The target is a DUF2283 domain-containing protein from Exiguobacterium, with this sequence: MTIRMTYDQEAEMGYLYLFPETFTPAIEDTDELEENAFLGVDVDQEGRIVGIECFNEEANVIRAVHSQAFLYAEHTDRFSLRLRNTIPKSSSHLQGVTFYFAESDHTGFIGFDILDLERYPVDVLRTLAQPAYK

Its binding site lies across several strands and the adjoining loops. The surface is rich in acidic residues, including D8, E10, E12, D29, E32, D42 and E53, and also carries nonpolar and aromatic ones such as M13, Y15, I27, F38 and F55.

The variants descended from an 84-residue minibinder with this sequence: NLVVRVRFKRRLRLDGVERDYNVSIILKYLDDGRVKVVIWGRRARGNMFDYAFYLSAELIASFVGDEGDYRNPRFRDYLLDLIQ

Predicted structure:
Amino acid sequence: MTIRMTYDQEAEMGYLYLFPETFTPAIEDTDELEENAFLGVDVDQEGRIVGIECFNEEANVIRAVHSQAFLYAEHTDRFSLRLRNTIPKSSSHLQGVTFYFAESDHTGFIGFDILDLERYPVDVLRTLAQPAYK
Amino acid sequence: NLVVRVRFKRRLRLDGVERDYNVSIILKYLDDGRVKVVIWGRRARGNMFDYAFYLSAELIASFVGDEGDYRNPRFRDYLLDLIQ
Repeated sequence: MTIRMTYDQEAEMGYLYLFPETFTPAIEDTDELEENAFLGVDVDQEGRIVGIECFNEEANVIRAVHSQAFLYAEHTDRFSLRLRNTIPKSSSHLQGVTFYFAESDHTGFIGFDILDLERYPVDVLRTLAQPAYK
Repeated sequence: NLVVRVRFKRRLRLDGVERDYNVSIILKYLDDGRVKVVIWGRRARGNMFDYAFYLSAELIASFVGDEGDYRNPRFRDYLLDLIQ
């Protein structure tokens, strides 16, 4: 089971699901990153990000990789996803998740770390993960 | 080119079925005076829809003014009526 991503060419939008399709918390709200309005998040009643909406320029990474298989890298204290191998120049934190960007102005979405492992159920995330050795 | 995105929750009747959606309306202003309008919606279970069409910048301005009140309920209702 791998991380689900979709790209809609007509809308020029990418979407990334944080959870497997077997774990479907209801979307309670939707929000956007203050630092980058082209990244939106869908949030459940527990304050967990269940999906990331990437619009316009920020959808380009999803367009490039959405057909590839991805897993989280499980660390002791986090689950990490990197859609590309770029050293981050900036980050933004929202709802227990840190988002990483290629540019200092918070553009060029790279991926994220899930840090709040009390709110985000580890047993569910492990179904989409592999150990981060090394 | 100007890009505007407005997001909200809305109950919509699509294909004879009424459901609650998280909705994004995206406006992409083009050099020729048209605006590409995308209405994109989703539910937690992945029941997604999208509609794309063009409106004139003048028509949109008649709802939101030159200052761009894109959260105007009349404007959003107008757009959502086009897809229902």

All structures and binding outcomes described here were computed, not measured. Each round mutated the running best and was compared with it, beginning with the starting design, for which no bound pose could be reliably predicted.

Round 1 made F8V in the binder's first strand, and the ranking stayed about the same. Neither version could be placed on the target with confidence, so there were no contacts by which to judge the smaller side chain. F8 stayed.

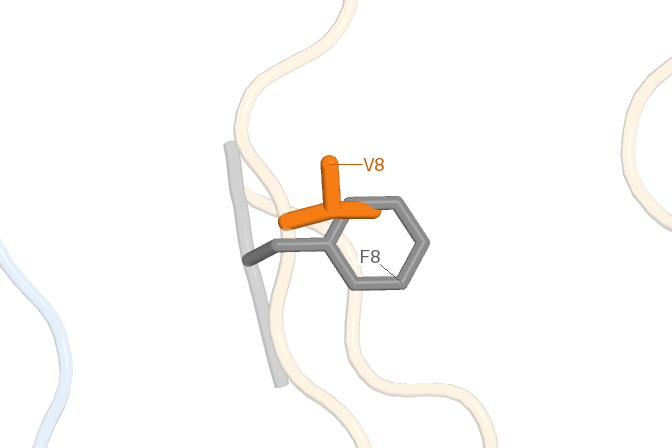
Close-up of F8V, with the old side chain gray and the new one orange; target residues, blue in the close-ups, are too distant to be drawn here. In every panel, a dashed line is a polar contact in that particular model; the text counts only contacts that most of the models share.

In round 2, S24R in the second strand ranked worse and was dropped. A positive charge might seem suited to so acidic a site, but the pose remained uncertain and offered no explanation for the decline.

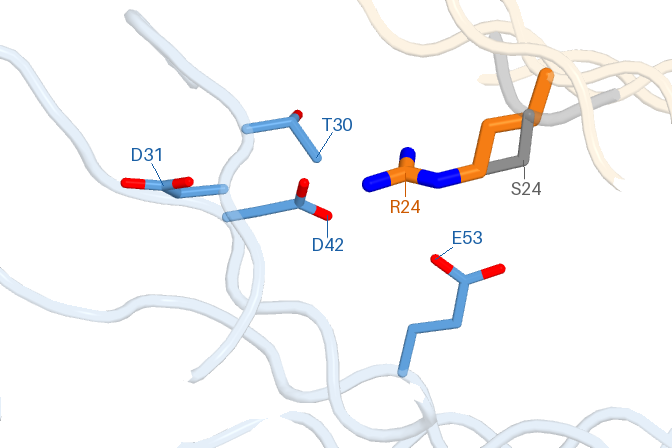
The binder's S24R mutation with target residues T30, D31, D42 and E53.

Round 3 paired R5H in the first strand with A52L in the fourth, and the predicted effect was neutral. The binder still lacked a dependable pose, so neither mutation could be tied to a contact, and the starting design remained the running best.

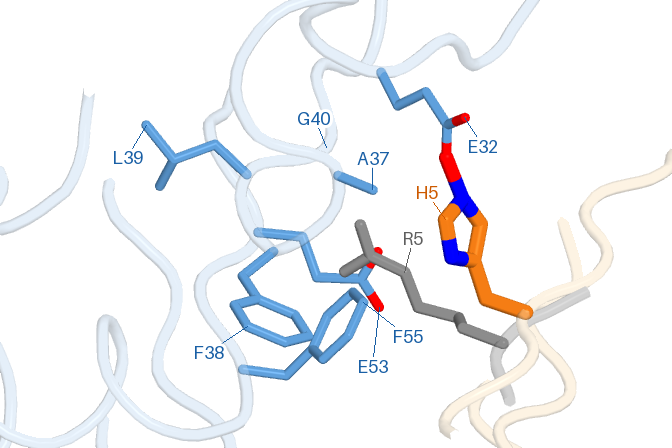
R5H shown with target residues including E32, A37, F38 and F55.

D50V, in the fourth strand, was predicted to boost binding in round 4 and was carried forward. The binder now had a credible pose, in which V50 rested against the target's D8. An aspartate there would probably be repelled by D8 and nearby E10, a penalty that a neutral side chain avoids.

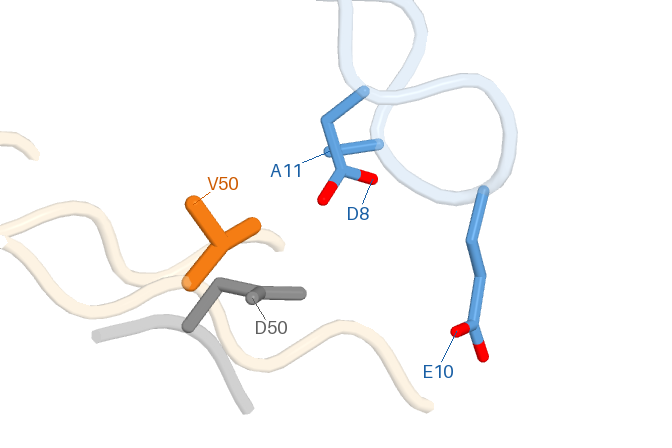
D50V beside the target's D8, E10 and A11.

Round 5 introduced I26F in the second strand, which ranked better and became the running best. Isoleucine had touched the target's M13 and F55, whereas phenylalanine met only F55. Elsewhere, binder A44 gained a backbone-to-backbone hydrogen bond with target I27 and binder K9 reached target D29, while some other packing was lost. The pairing of aromatic rings may have helped, directly or by shifting how the binder sat.

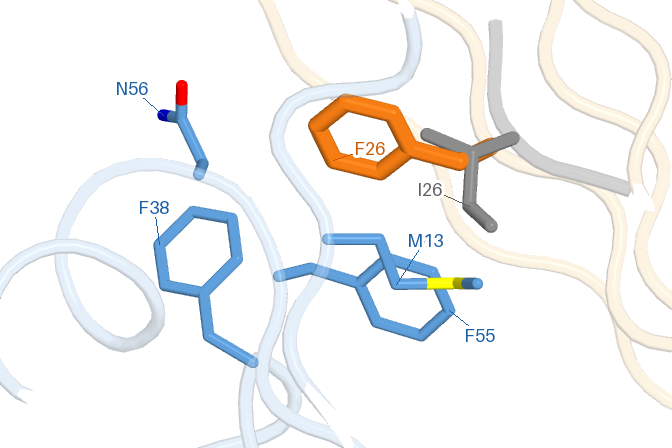
I26F with the target's M13, F38, F55 and N56.

Round 6 combined R7Q in the first strand with R42F in the third, and the predicted effect was negative. R7 had formed salt bridges with the target's E32 and E53, and R42 with its D42 and E53. Q7 merely lay against target D29 and T30, while F42 kept the contact with I27 but lost a hydrogen bond to T30. The loss of charge pairing was the likely cost, though it could not be divided between the mutations. Both arginines stayed.

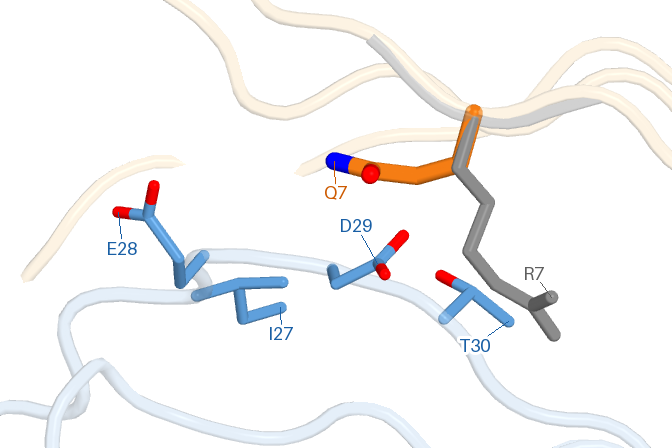
R7Q, with the old binder laid onto the new pose, near target residues I27, E28, D29 and T30.

In round 7, W40S and R43D, both in the third strand, were together expected to enhance affinity, and both were kept. Tryptophan had covered the target's M13, Y15 and F55; serine gave that up and hydrogen-bonded to E53. Position 43 only grazed target I27 before and after. Binder R7 also shifted toward target T30 and D31, losing its salt bridge to E53. These mixed changes did not clearly explain the gain, and neither mutation could be credited alone.

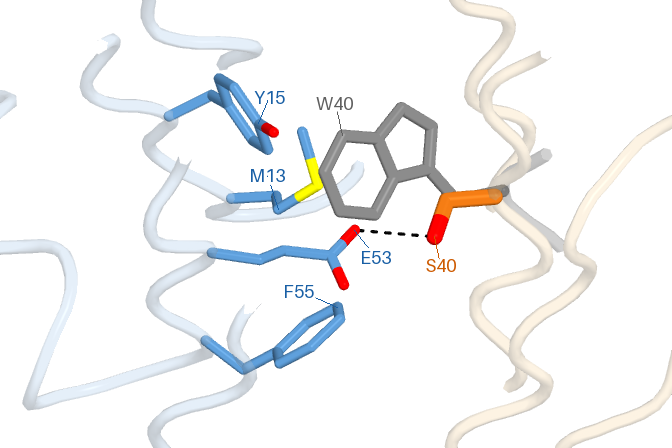
W40S among the target's M13, Y15, E53 and F55.

Round 8 tried S40R with M48L in the fourth strand, leaving the ranking essentially unchanged. R40 lay against the target's M13 and formed salt bridges with D42 and E53, but L48 lost the methionine's packing against target M13 and Y15. A gain at one position may have offset a loss at the other. Neither was adopted.

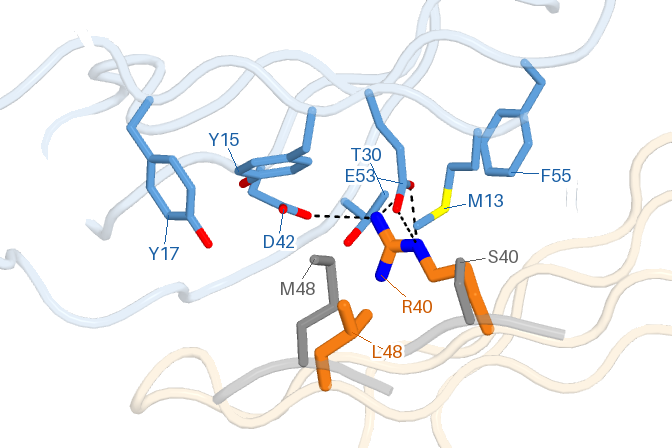
S40R and M48L with target residues including M13, Y15, D42 and E53.

R5V and S40Y came together in round 9, and the design ranked far better, becoming the running best. R5 had hydrogen-bonded to the backbone of target A37 and touched F55; valine instead nestled against A37 and F38. Y40 exchanged the serine's hydrogen bond for packing against target M13 and E53. Meanwhile, binder R7 took over the bond to the A37 backbone and regained its salt bridge with E53. Better nonpolar fit and a better-placed R7 plausibly both contributed, but the mutations were not separated.

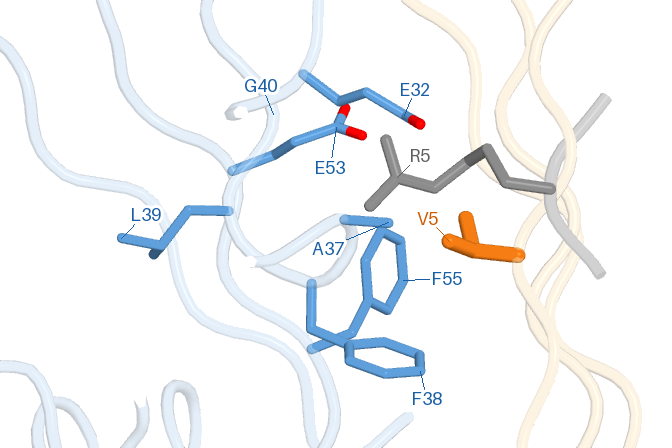
R5V with nearby target residues, among them A37, F38, E53 and F55.

Round 10 made V50A, with no appreciable predicted effect. By then V50 only brushed the target's D8, A11 and M13, and alanine stayed in light contact with D8 and A11. This suggested that the earlier benefit of D50V came more from removing the acid than from valine's packing. V50 was retained.

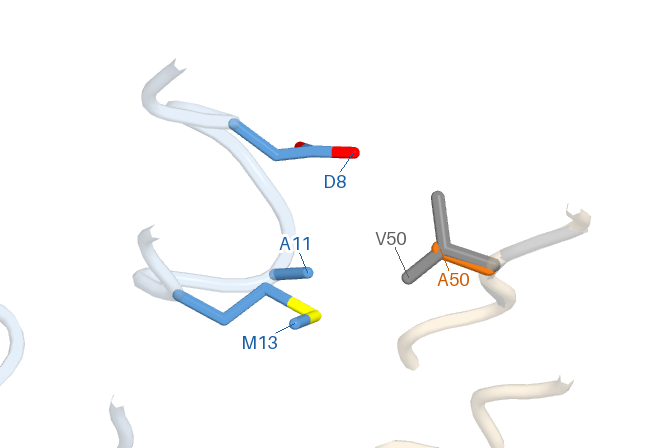
V50A next to the target's D8, A11 and M13.

In round 11, V38W in the third strand was predicted to diminish binding sharply. Valine had sat against the target's A11. Tryptophan hydrogen-bonded to that residue's backbone and reached target F38, F55 and N56, but the binder's first strand lost contacts: V3 with N56, V5 with F38, and R7 with the A37 backbone. The large ring apparently displaced its neighbours from the target, and it was rejected.

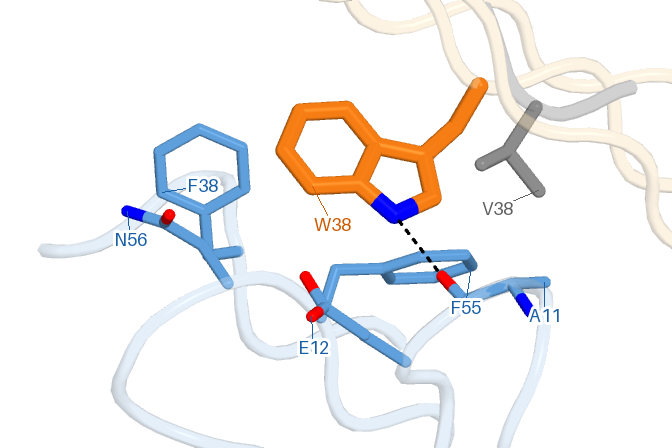
V38W with the target's A11, E12, F38, F55 and N56.

Round 12 joined R42L to the loop mutation A44Y, and the pair ranked worse. R42 had lain along the target's Y15 and I27, hydrogen-bonded to Y17 and formed a salt bridge with D42. Leucine touched I27 and D42 but could make no polar bonds with its side chain. Because Y44 preserved the backbone hydrogen bond to target I27, losing the arginine was the likelier cause. Neither mutation was kept.

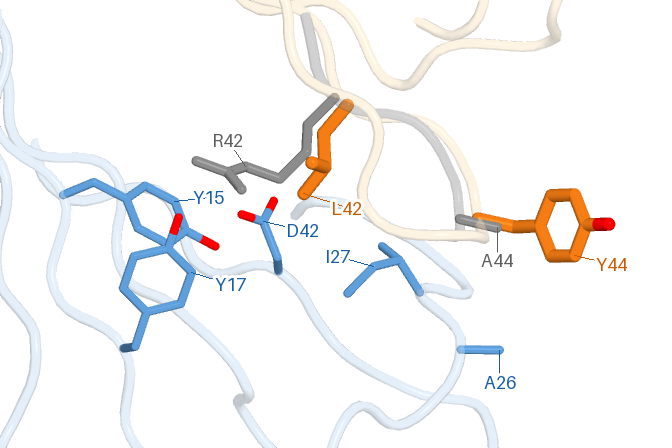
R42L and A44Y alongside target residues Y15, Y17, A26, I27 and D42.

R7K and the reversion F26I, in round 13, were expected to reduce affinity and were set aside. Lysine kept the salt bridge to target E53 but not the links to E32 and the A37 backbone, which arginine's broader charged group had spanned. F26, by now in contact with target F38, F55 and N56, gave way to an isoleucine that reached only F55, and binder S24 lost its hydrogen bond to E53. Either mutation could have contributed.

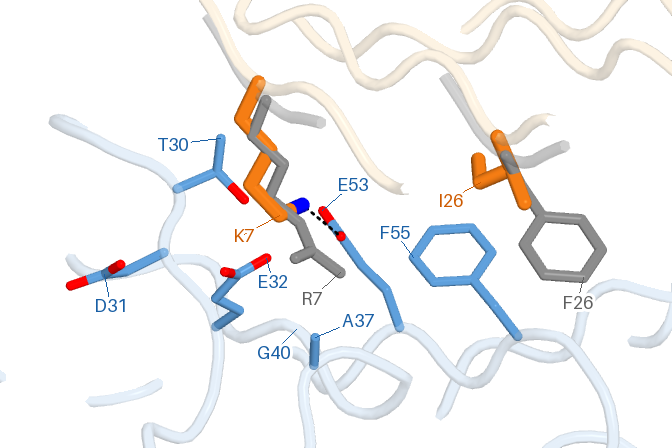
R7K and F26I with target residues including E32, A37, E53 and F55.

For round 14, K9H in the first strand accompanied Y40R, and the predicted effect was negative. K9 had formed a salt bridge with target D29 and a hydrogen bond to the E28 backbone, whereas histidine hardly reached either. R40 added salt bridges to target D42 and E53, but binder R42 lost its hydrogen bond to Y17. The extra arginine, sharing acids already engaged by R7 and R42, seemingly could not make up for these losses. K9 and Y40 stayed.

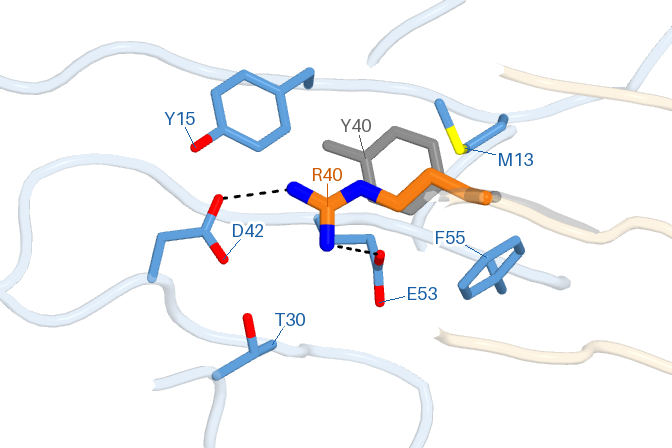
Y40R with the target's M13, Y15, T30, D42, E53 and F55.

Round 15 tested R42N alone, which ranked worse and was discarded. Asparagine hydrogen-bonded to the target's D42, but the salt bridge, the bond to Y17 and the packing against Y15 and I27 all disappeared. As with phenylalanine and leucine here, the replacement appeared to lack arginine's useful combination of reach and charge.

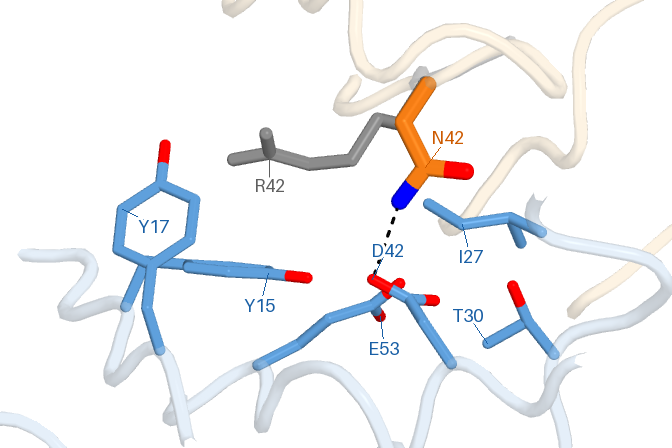
The binder's R42N mutation with target residues including Y15, Y17, I27 and D42.

With V38Y in round 16, the predicted effect was strongly negative. Tyrosine kept the contact with target A11 and added a hydrogen bond to E12. However, binder V3 parted from target N56, S24 parted from F55, and K9 lost its salt bridge to D29. Like tryptophan, it seemed too bulky to fit without disturbing the wider interface, so V38 remained.

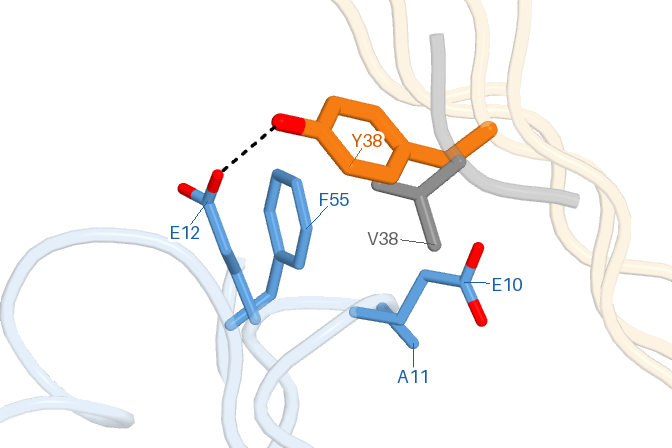
V38Y near the target's E10, A11, E12 and F55.

Round 17 placed A44W in the loop, and it ranked about level with the running best. Tryptophan added contact with target A26 and maintained the backbone hydrogen bond to I27. That bond had persisted with alanine, tyrosine and tryptophan, suggesting that this position worked mainly through its main chain. A44 was left in place.

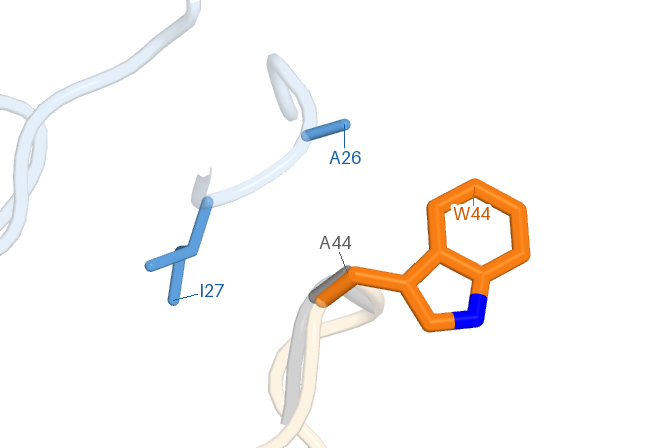
A44W beside the target's A26 and I27.

In round 18, V5L and the second-strand mutation N22Y were predicted to diminish binding. Leucine touched target F38 and F55 in place of A37 and F38. Y22 extended the asparagine's contact with target D29 and T30 to I27 and E28, and hydrogen-bonded to the E28 backbone. Binder K9 lost its own bonds to E28 and D29, and R42 lost its bond to Y17. The tyrosine may have crowded out K9, although V5L could not be excluded as a cause. Both were dropped.

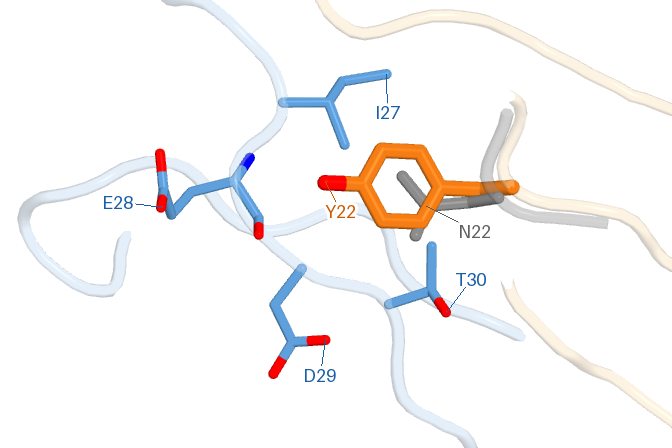
N22Y along target residues I27, E28, D29 and T30.

Round 19 made R7P, which ranked far worse and was not kept. The salt bridges to target E32 and E53 and the hydrogen bond to the A37 backbone vanished, leaving proline against T30. Binder V3 and V5 also lost contacts, while L2 and V4 gained some. Proline lacks a backbone NH and fits poorly in strands, so it probably distorted the first strand as well as removing the charge.

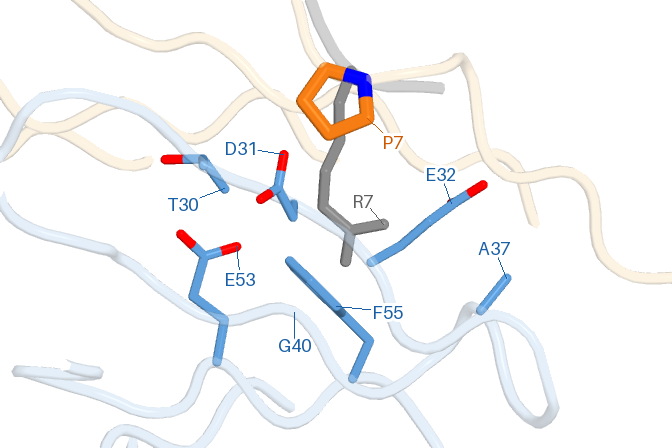
R7P with target residues including T30, E32, A37 and E53.

The best design overall was the one from round 9, which differed from the start by R5V, I26F, W40Y, R43D and D50V. It ranked far better than the starting design and had a confidently predicted interface. Its sequence was: NLVVVVRFKRRLRLDGVERDYNVSIFLKYLDDGRVKVVIYGRDARGNMFVYAFYLSAELIASFVGDEGDYRNPRFRDYLLDLIQ

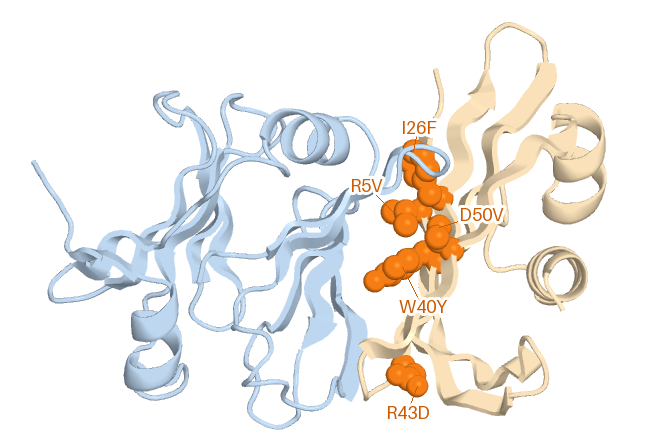
The whole final complex, with the target pale blue, the binder pale orange and the side chains that differ from the start as orange spheres.

Against this target, the predictions favored long, positively charged side chains at particular binder positions: R7 for the target's E32 and E53, K9 for D29 and the E28 backbone, and R42 for D42 and Y17. Binder K36 also paired with target E12, though it was never varied. Beside these charges, they favored nonpolar packing from V3, V5 and an aromatic F26 over the target's A37, F38, F55 and N56. The best design also had Y40 against target M13 and E53, although its benefit was never separated from that of V5. Binder S24 supplied a hydrogen bond to target E53, and position 44 a backbone bond to I27.

The predictions preferred a small neutral residue to an acid at binder position 50, near target D8, and a compact valine at position 38, against A11. They weighed most heavily against large aromatics at 38 and proline at 7, and also against replacing R42 or adding contacts at the expense of those already made by the first strand.